Shaping a nanobody against the UPF0434 protein F2645_08485

Our target, the UPF0434 protein F2645_08485 from an Actinomycetes bacterium: MNIDPALLTILACPEDKGPLWFVESENLLFNPRLQRLYPVIDGIPVMLIQESSAVTDTEAQRLQGIITSQGLNPTF

Our starting nanobody: QVQLVETGGGLVQPGGSLRLSCTASGFTSEDNLRTWYRQAPGKQRELVAVIGYDPRRKNYTDSVRGRFTISRDNTKNMVYLQMNSLKPEDTAVYYCNVLGTASWGQGTQVTVSS

Structure prediction before any mutation:
């Protein structure tokens, strides 16, 4: 699951333009502000709103927990 | 629906330069990341460069940093890749993409050979 690091430092949510968290263990990009997920296919982030998914509050808390416990940094 | 056309490839000697161009149509003017990828025979497609709608937001894979420059002209809906100090390992088919689209163009062949 190999997003090029050069790409990670520039990725922004296509909806709110804010930073995203790449949750490598789940192979997804997470926007905690809008509670949206963006898929990553063959190392290419799918940065299209129509391809994103909403998550429940429970799932968002779970992902936030992973971010916190693994010390994941935002894309910017 | 996004349509992409890459041009500007060719055969060049090591140390030479080429300028690739990408026209894109059928996408919105939203802040879409524009990218160049390349694929050499028998290798996976790899990122070369990325640029945001704001052209100050750009980055490069390490192997081309300092040699390649990505730019865009939003009035013409063009994206460019200036490639200087070309090396044989830069030989590949180069593709432009609007990040996240499923569509890829035909690409443009760059061959660096003495």
């Amino acid at each position: 699951m190999n997003i090029d690091p050069a790409l990670l430092t520039i990725l922004a949510c296509p909806e709110d333009k804010g930073p995203l968290w790449f949750v490598e263990s789940e192979n997804l990009l997470f926007n905690p502000r809008l509670q949206r997920l963006y898929p990553v296919i063959d190392g290419i982030p799918v940065m299209l709103i129509q391809e994103s998914s909403a998550v429940t509050d429970t799932e968002a808390q779970r992902l936030q927990g992973i971010i916190t416990s693994q010390g994941l940094n935002p894309t910017f | 629906q996004v349509q992409l056309v890459e041009t500007g490839g060719g055969l060049v000697q090591p140390g030479g330069s080429l300028r690739l161009s990408c026209t894109a149509s059928g996408f919105t003017s939203e802040d879409n990341l524009r990218t160049w990828y390349r694929q050499a025979p028998g290798k996976q497609r790899e990122l070369v460069a990325v640029i945001g709608y704001d052209p100050r937001r750009k980055n490069y894979t390490d192997s081309v940093r300092g040699r390649f420059t990505i730019s865009r002209d939003n009035t013409k809906n063009m994206v460019y890749l200036q490639m200087n100090s070309l090396k044989p390992e830069d030989t590949a088919v180069y593709y432009c993409n609007v990040l996240g689209t499923a569509s890829w163009g035909q690409g443009t062949q760059v061959t660096v050979s003495s």

The site is largely hydrophobic. It takes in the target's helical A6 and L7, a loop stretch from T9 to P14 with K17 nearby, and another from I44 to L48. We number each chain sequentially, without an antibody scheme. All structures and binding outcomes here are computed, and none has been measured.

We begin with R57->I and L99->Y. In the binder's CDR2, R57 rests on target I10 and hydrogen-bonds to its backbone, while L99 in CDR3 packs against target L7, P45 and M47. The predicted interface is less stable than at the start. No reliable pose emerges, so we cannot apportion the damage.

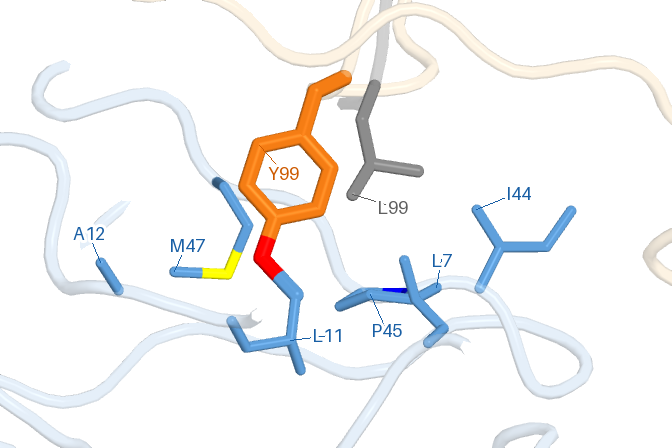
L99->Y beside target L7, P45 and M47, with the old side chain gray, the new one orange and target residues blue. The close-ups each come from a single predicted structure, whose polar contacts are dashed; the text goes by what most predictions agree on, which may be fewer bonds.

Next come L33->S, in CDR1 against target L11, and R57->F, over target I10. The predicted call is much reduced binding. The pose is uncertain, but serine offers little hydrophobic surface and phenylalanine cannot donate a side-chain hydrogen bond, so either could be costly.

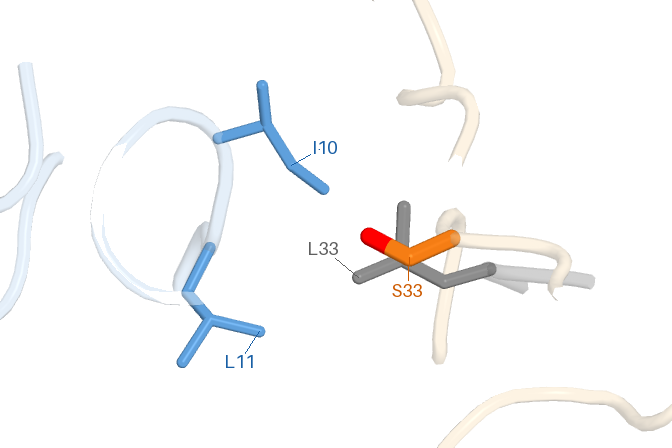
L33->S near target I10 and L11.

Now take D31->S, K58->R and N59->D. Binder D31 touches target K17, K58 grazes I10, and N59 hydrogen-bonds to T9 and the A6 backbone. If we introduce all three, we expect looser binding. There is no dependable pose, though aspartate's lack of an amide donor may matter.

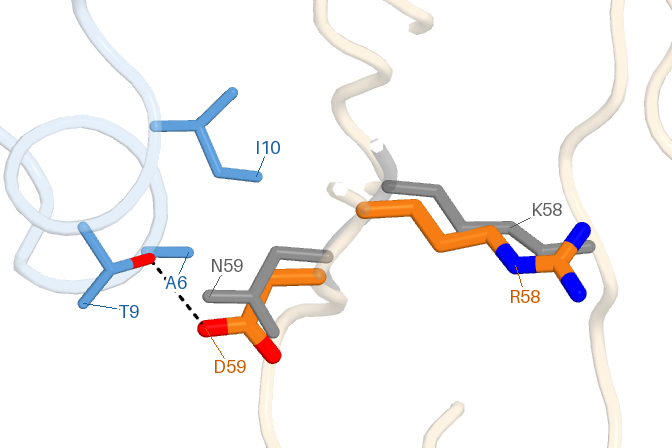
N59->D and K58->R near target A6, T9 and I10.

We then combine D31->E, R57->I and T101->S, where the old residues meet target K17, meet I10 and brush L48, respectively. The predicted binding is on par with the current lead, still our starting design. E31 forms a salt bridge with K17, perhaps offsetting the hydrogen bonds lost from position 57 to I10 and from N59 to T9.

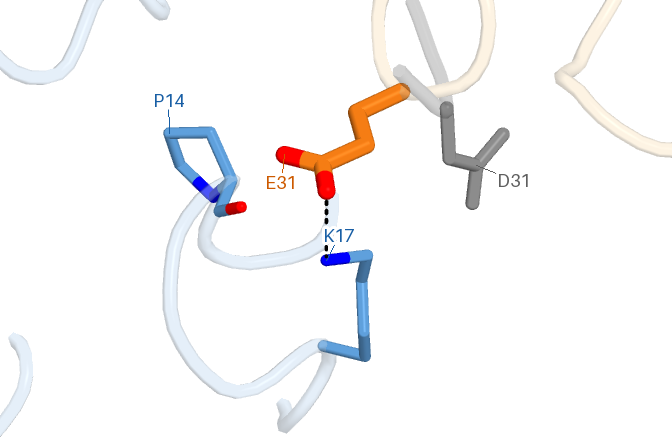
D31->E near target P14 and K17.

Consider V50->L and L99->M. Binder V50 sits against target L7 and I10, and L99 shares L7 with it. The modelled interface is far less stable. Both replacements are hydrophobic, so shape may be the issue, but we have no trustworthy pose to check.

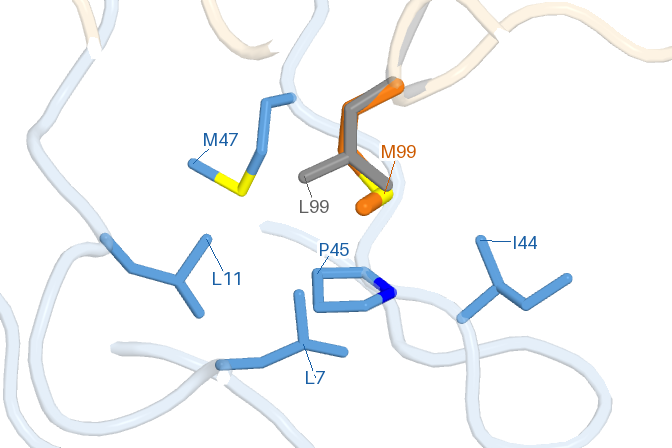
L99->M near target L7, P45 and M47.

The next step makes S29->F in CDR1 and R56->D in CDR2, neither starting with a steady target contact. The predicted call is greatly enhanced binding, and this becomes the current lead. The new residues make no steady contact either. Instead, binder L33 reaches target M47 and Y53 packs on A12, hydrogen-bonding to its backbone, while T61 loses its bond to D4. The loops may settle differently, but we cannot credit either mutation alone.

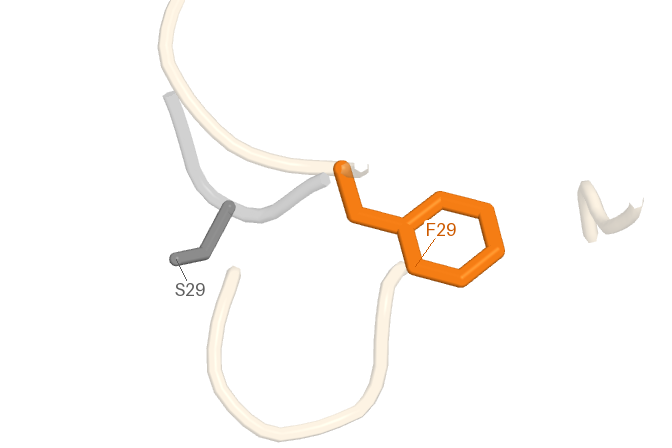
S29->F, with no target residue close enough to draw.

To this lead we add N59->P, G100->F and T101->Y. N59 bonds to target A6 and T9, G100 skims the stretch from I44 to L48, and T101 grazes L48. We expect much looser binding. F100 gains packing on L48, but proline makes neither of asparagine's bonds, and Y53 loses its bond to A12. Those losses plausibly outweigh the added bulk.

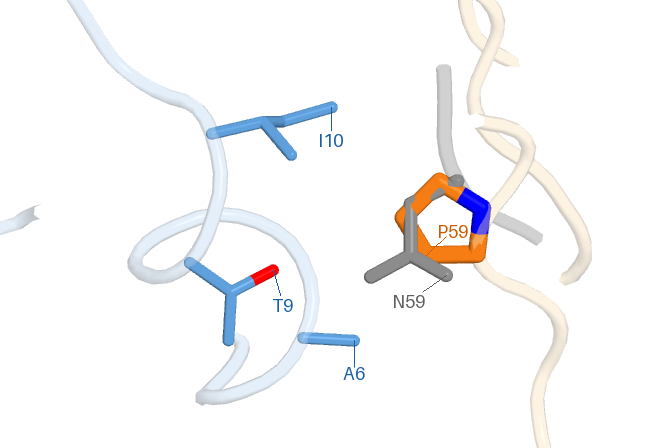
N59->P near target A6, T9 and I10.

Now we try D31->L, Y53->W and T101->W. In the current lead, D31 forms a salt bridge with target K17, Y53 covers A12 to P14 and K17, and T101 brushes L48. The predicted binding is superior, and we carry all three forward. W53 packs on A12 and K17, W101 grazes L48 and Q50, and L31 has no steady partner. The contacts do not explain the gain, though the salt bridge appears dispensable.

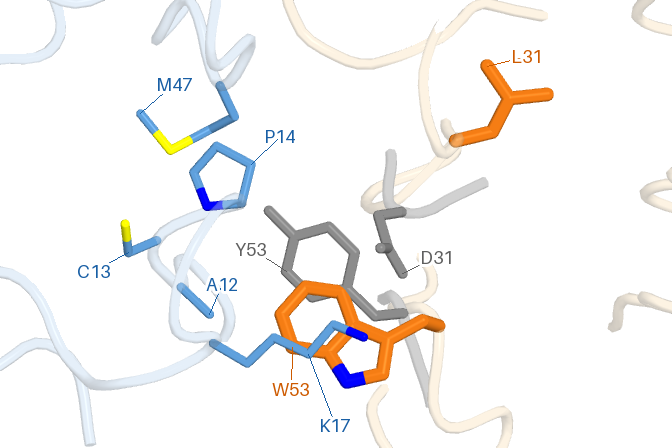
Y53->W and D31->L near target A12, P14 and K17.

Next are E30->R, R57->H and N59->E. E30 has no steady partner, R57 bonds to target I10 and packs on F76, and N59 bonds to A6 and T9. The computed interface is far less stable. H57 keeps only its packing on I10, and E59 hardly reaches the target. Losing all three hydrogen bonds is the likely cause.

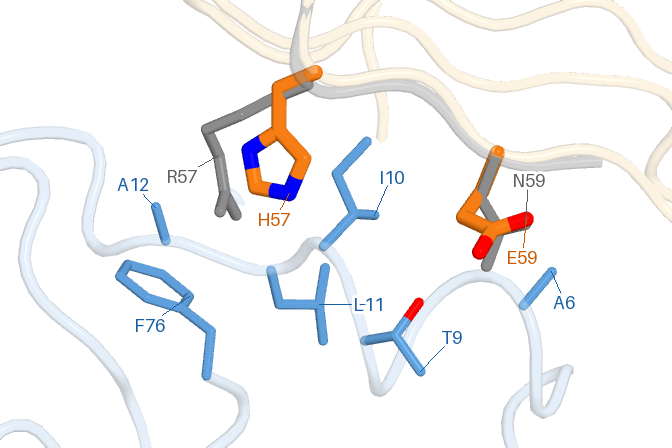
N59->E and R57->H near target A6, T9, I10 and F76.

We turn to F29->E, E30->L and V50->I. By now F29 lies against target L48 and Q50, E30 is still free, and V50 touches L7 and I10. The predicted call is reduced binding. I50 keeps valine's partners and L30 grazes K17, but E29 makes no steady contact and W53 comes off A12 and K17. That lost aromatic packing may be responsible.

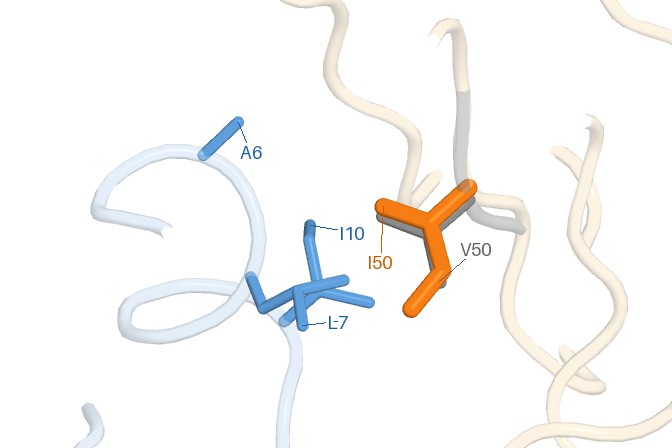
V50->I near target A6, L7 and I10.

Here is R57->Y alone, replacing the arginine that touches target I10 and F76. We expect much looser binding. Tyrosine still rests on I10 but loses the backbone bond and F76, suggesting that covering I10 is not enough.

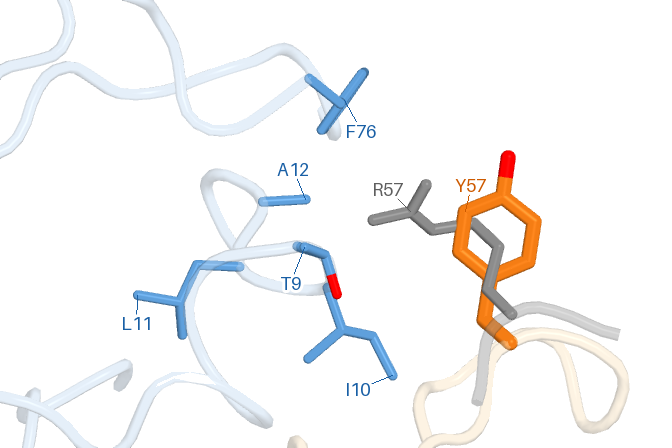
R57->Y near target I10 and F76.

Then come V50->A, W53->M and N59->K, all in CDR2. The old residues respectively meet target L7 and I10, A12 and K17, and A6 and T9. The design is predicted to be far inferior to the current lead. With no reliable pose, we can only suspect the two smaller side chains and the missing amide.

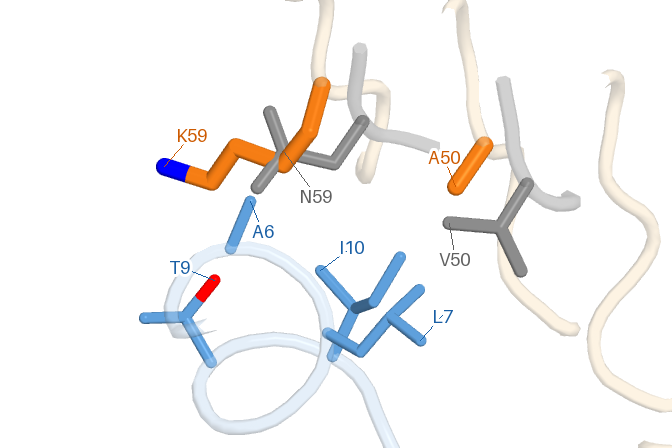
N59->K and V50->A near target A6, L7, T9 and I10.

Next we make W53->F, K58->T and W101->P. W53 lies on target A12 and K17, K58 brushes I10, and W101 brushes L48 and Q50. The modelled interface is less stable. Yet F53 adds C13 and P14, T58 still grazes I10, and P101 meets I41 and V46, so the contacts offer no clear explanation.

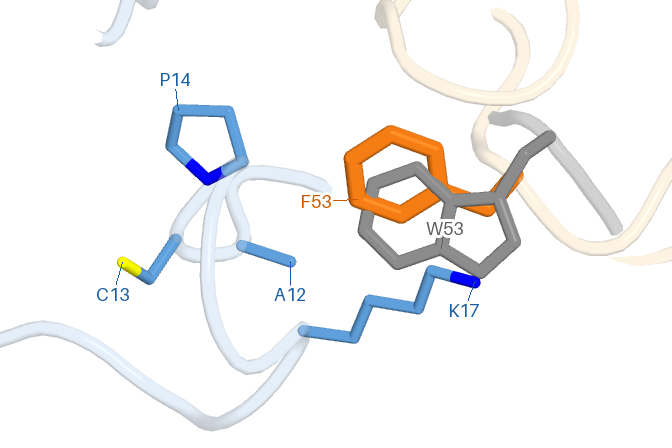
W53->F near target A12, C13, P14 and K17.

We revisit R57->I, this time alone, at the residue touching target I10 and F76. The predicted call is greatly reduced binding. Isoleucine packs on I10 but loses the hydrogen bond and F76, and binder L33 slips off M47. Arginine's reach and donor groups probably matter, and the earlier tie may reflect its companion mutations or a different lead.

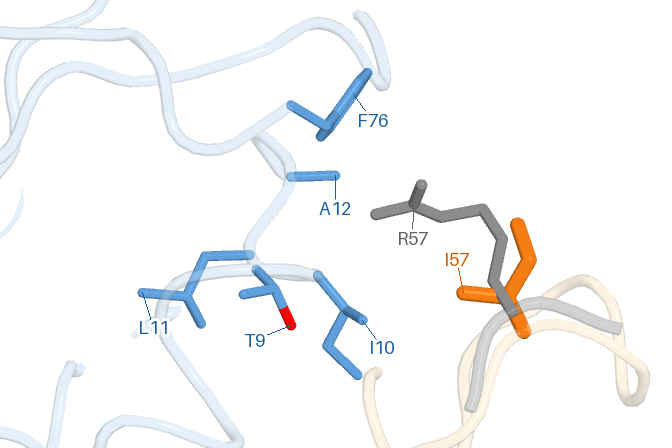
R57->I near target I10 and F76.

Now take N32->Y, N59->R and G100->L. N32 has no steady contact, N59 bonds to target A6 and T9, and G100 skims I44 through L48. We expect much looser binding. The new residues do engage: Y32 bonds to the A12 backbone, R59 bonds to T9, and L100 packs on L48. But the A6 bond goes, as do L33's contact with M47 and W53's with K17, so the larger side chains may disturb the existing fit.

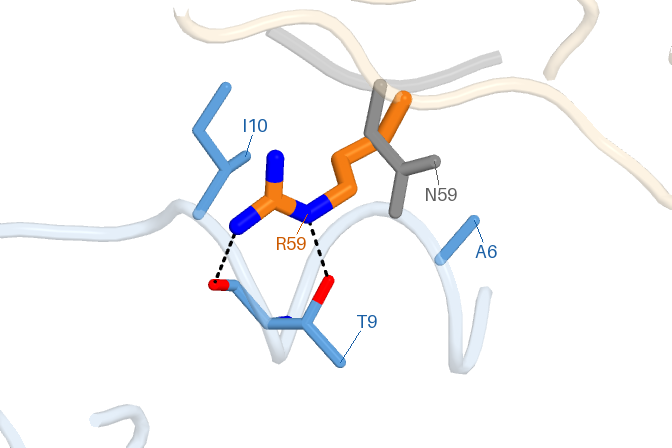
N59->R near target A6, T9 and I10.

We move to L33->F, where leucine touches target L11 and M47. The predicted binding is superior, and this becomes the current lead. The ring keeps both partners and adds I10 and A12, plausibly filling the space between the two target stretches more completely. Binder W53 also reaches P14 and T61 regains its bond to D4, although L99 leaves L7.

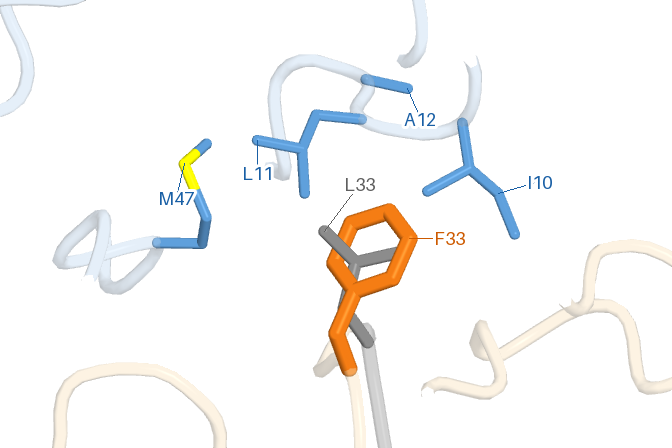
L33->F near target I10, L11, A12 and M47.

Next are F33->M and L99->M. F33 spans target I10 to A12 and M47, while L99 packs on P45 and M47 and forms a backbone-to-backbone hydrogen bond with M47. The computed interface is less stable. M99 keeps those contacts and adds L11, but M33 gives up A12 and M47, making the missing ring our likelier suspect.

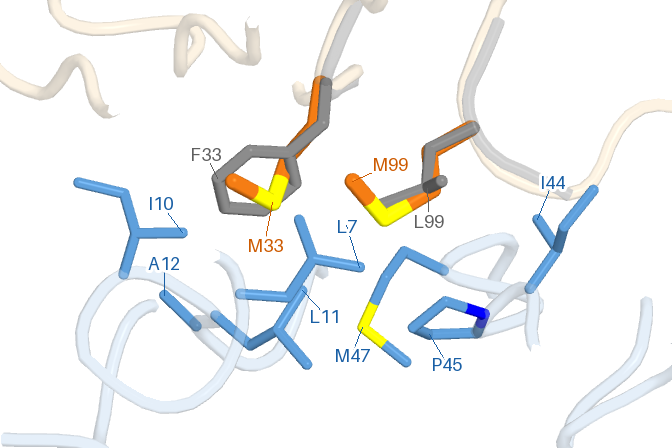
L99->M and F33->M near target I10, L11, A12, P45 and M47.

We also look at L99->F alone, replacing the leucine against target P45 and M47. The predicted call is greatly reduced binding. Phenylalanine retains packing on M47 but loses P45 and the backbone bond, and binder L31 and W53 both leave P14. A ring here probably fits poorly enough to shift the binder.

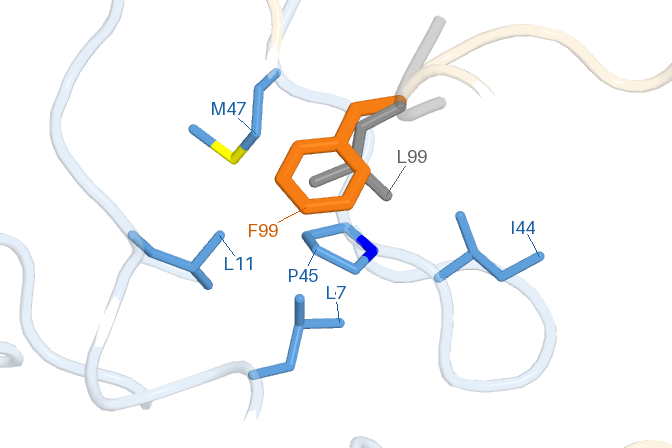
L99->F near target P45 and M47.

The best design overall carries S29->F, D31->L, L33->F, Y53->W, R56->D and T101->W, and is predicted to bind far better than the start: QVQLVETGGGLVQPGGSLRLSCTASGFTFELNFRTWYRQAPGKQRELVAVIGWDPDRKNYTDSVRGRFTISRDNTKNMVYLQMNSLKPEDTAVYYCNVLGWASWGQGTQVTVSS

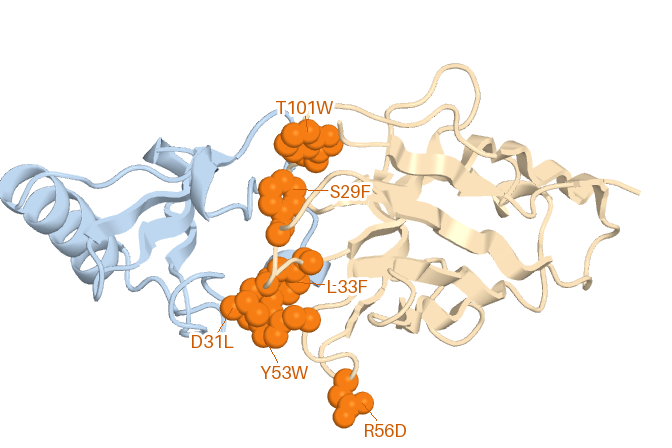
The final complex, with the target pale blue, the binder pale orange and side chains that differ from the start as orange spheres.

So what does this target want? The predictions favor a hydrophobic center, with binder F33 across target I10, L11, A12 and M47, V50 on L7 and I10, and L99 on P45 and M47. Beside it they favor polar anchors: R57 bonding to the I10 backbone, and N59 to T9 and the A6 backbone. Framework Y37 and W104 cover target I44, while L47 and T61 meet D4.

At the edges, the predictions favor W53 and L31 around target P14 and K17, and F29 on L48 and Q50. These arrived in combinations, as did D56 and W101, so their individual worth is uncertain.

The clearest predicted penalties come from replacing R57 with tyrosine or isoleucine, and L99 with phenylalanine. Shrinking position 33, changing V50 or N59, and enlarging G100 also accompany predicted losses, though always alongside other mutations. The models favor added bulk where it fills a gap and leaves the anchoring hydrogen bonds intact.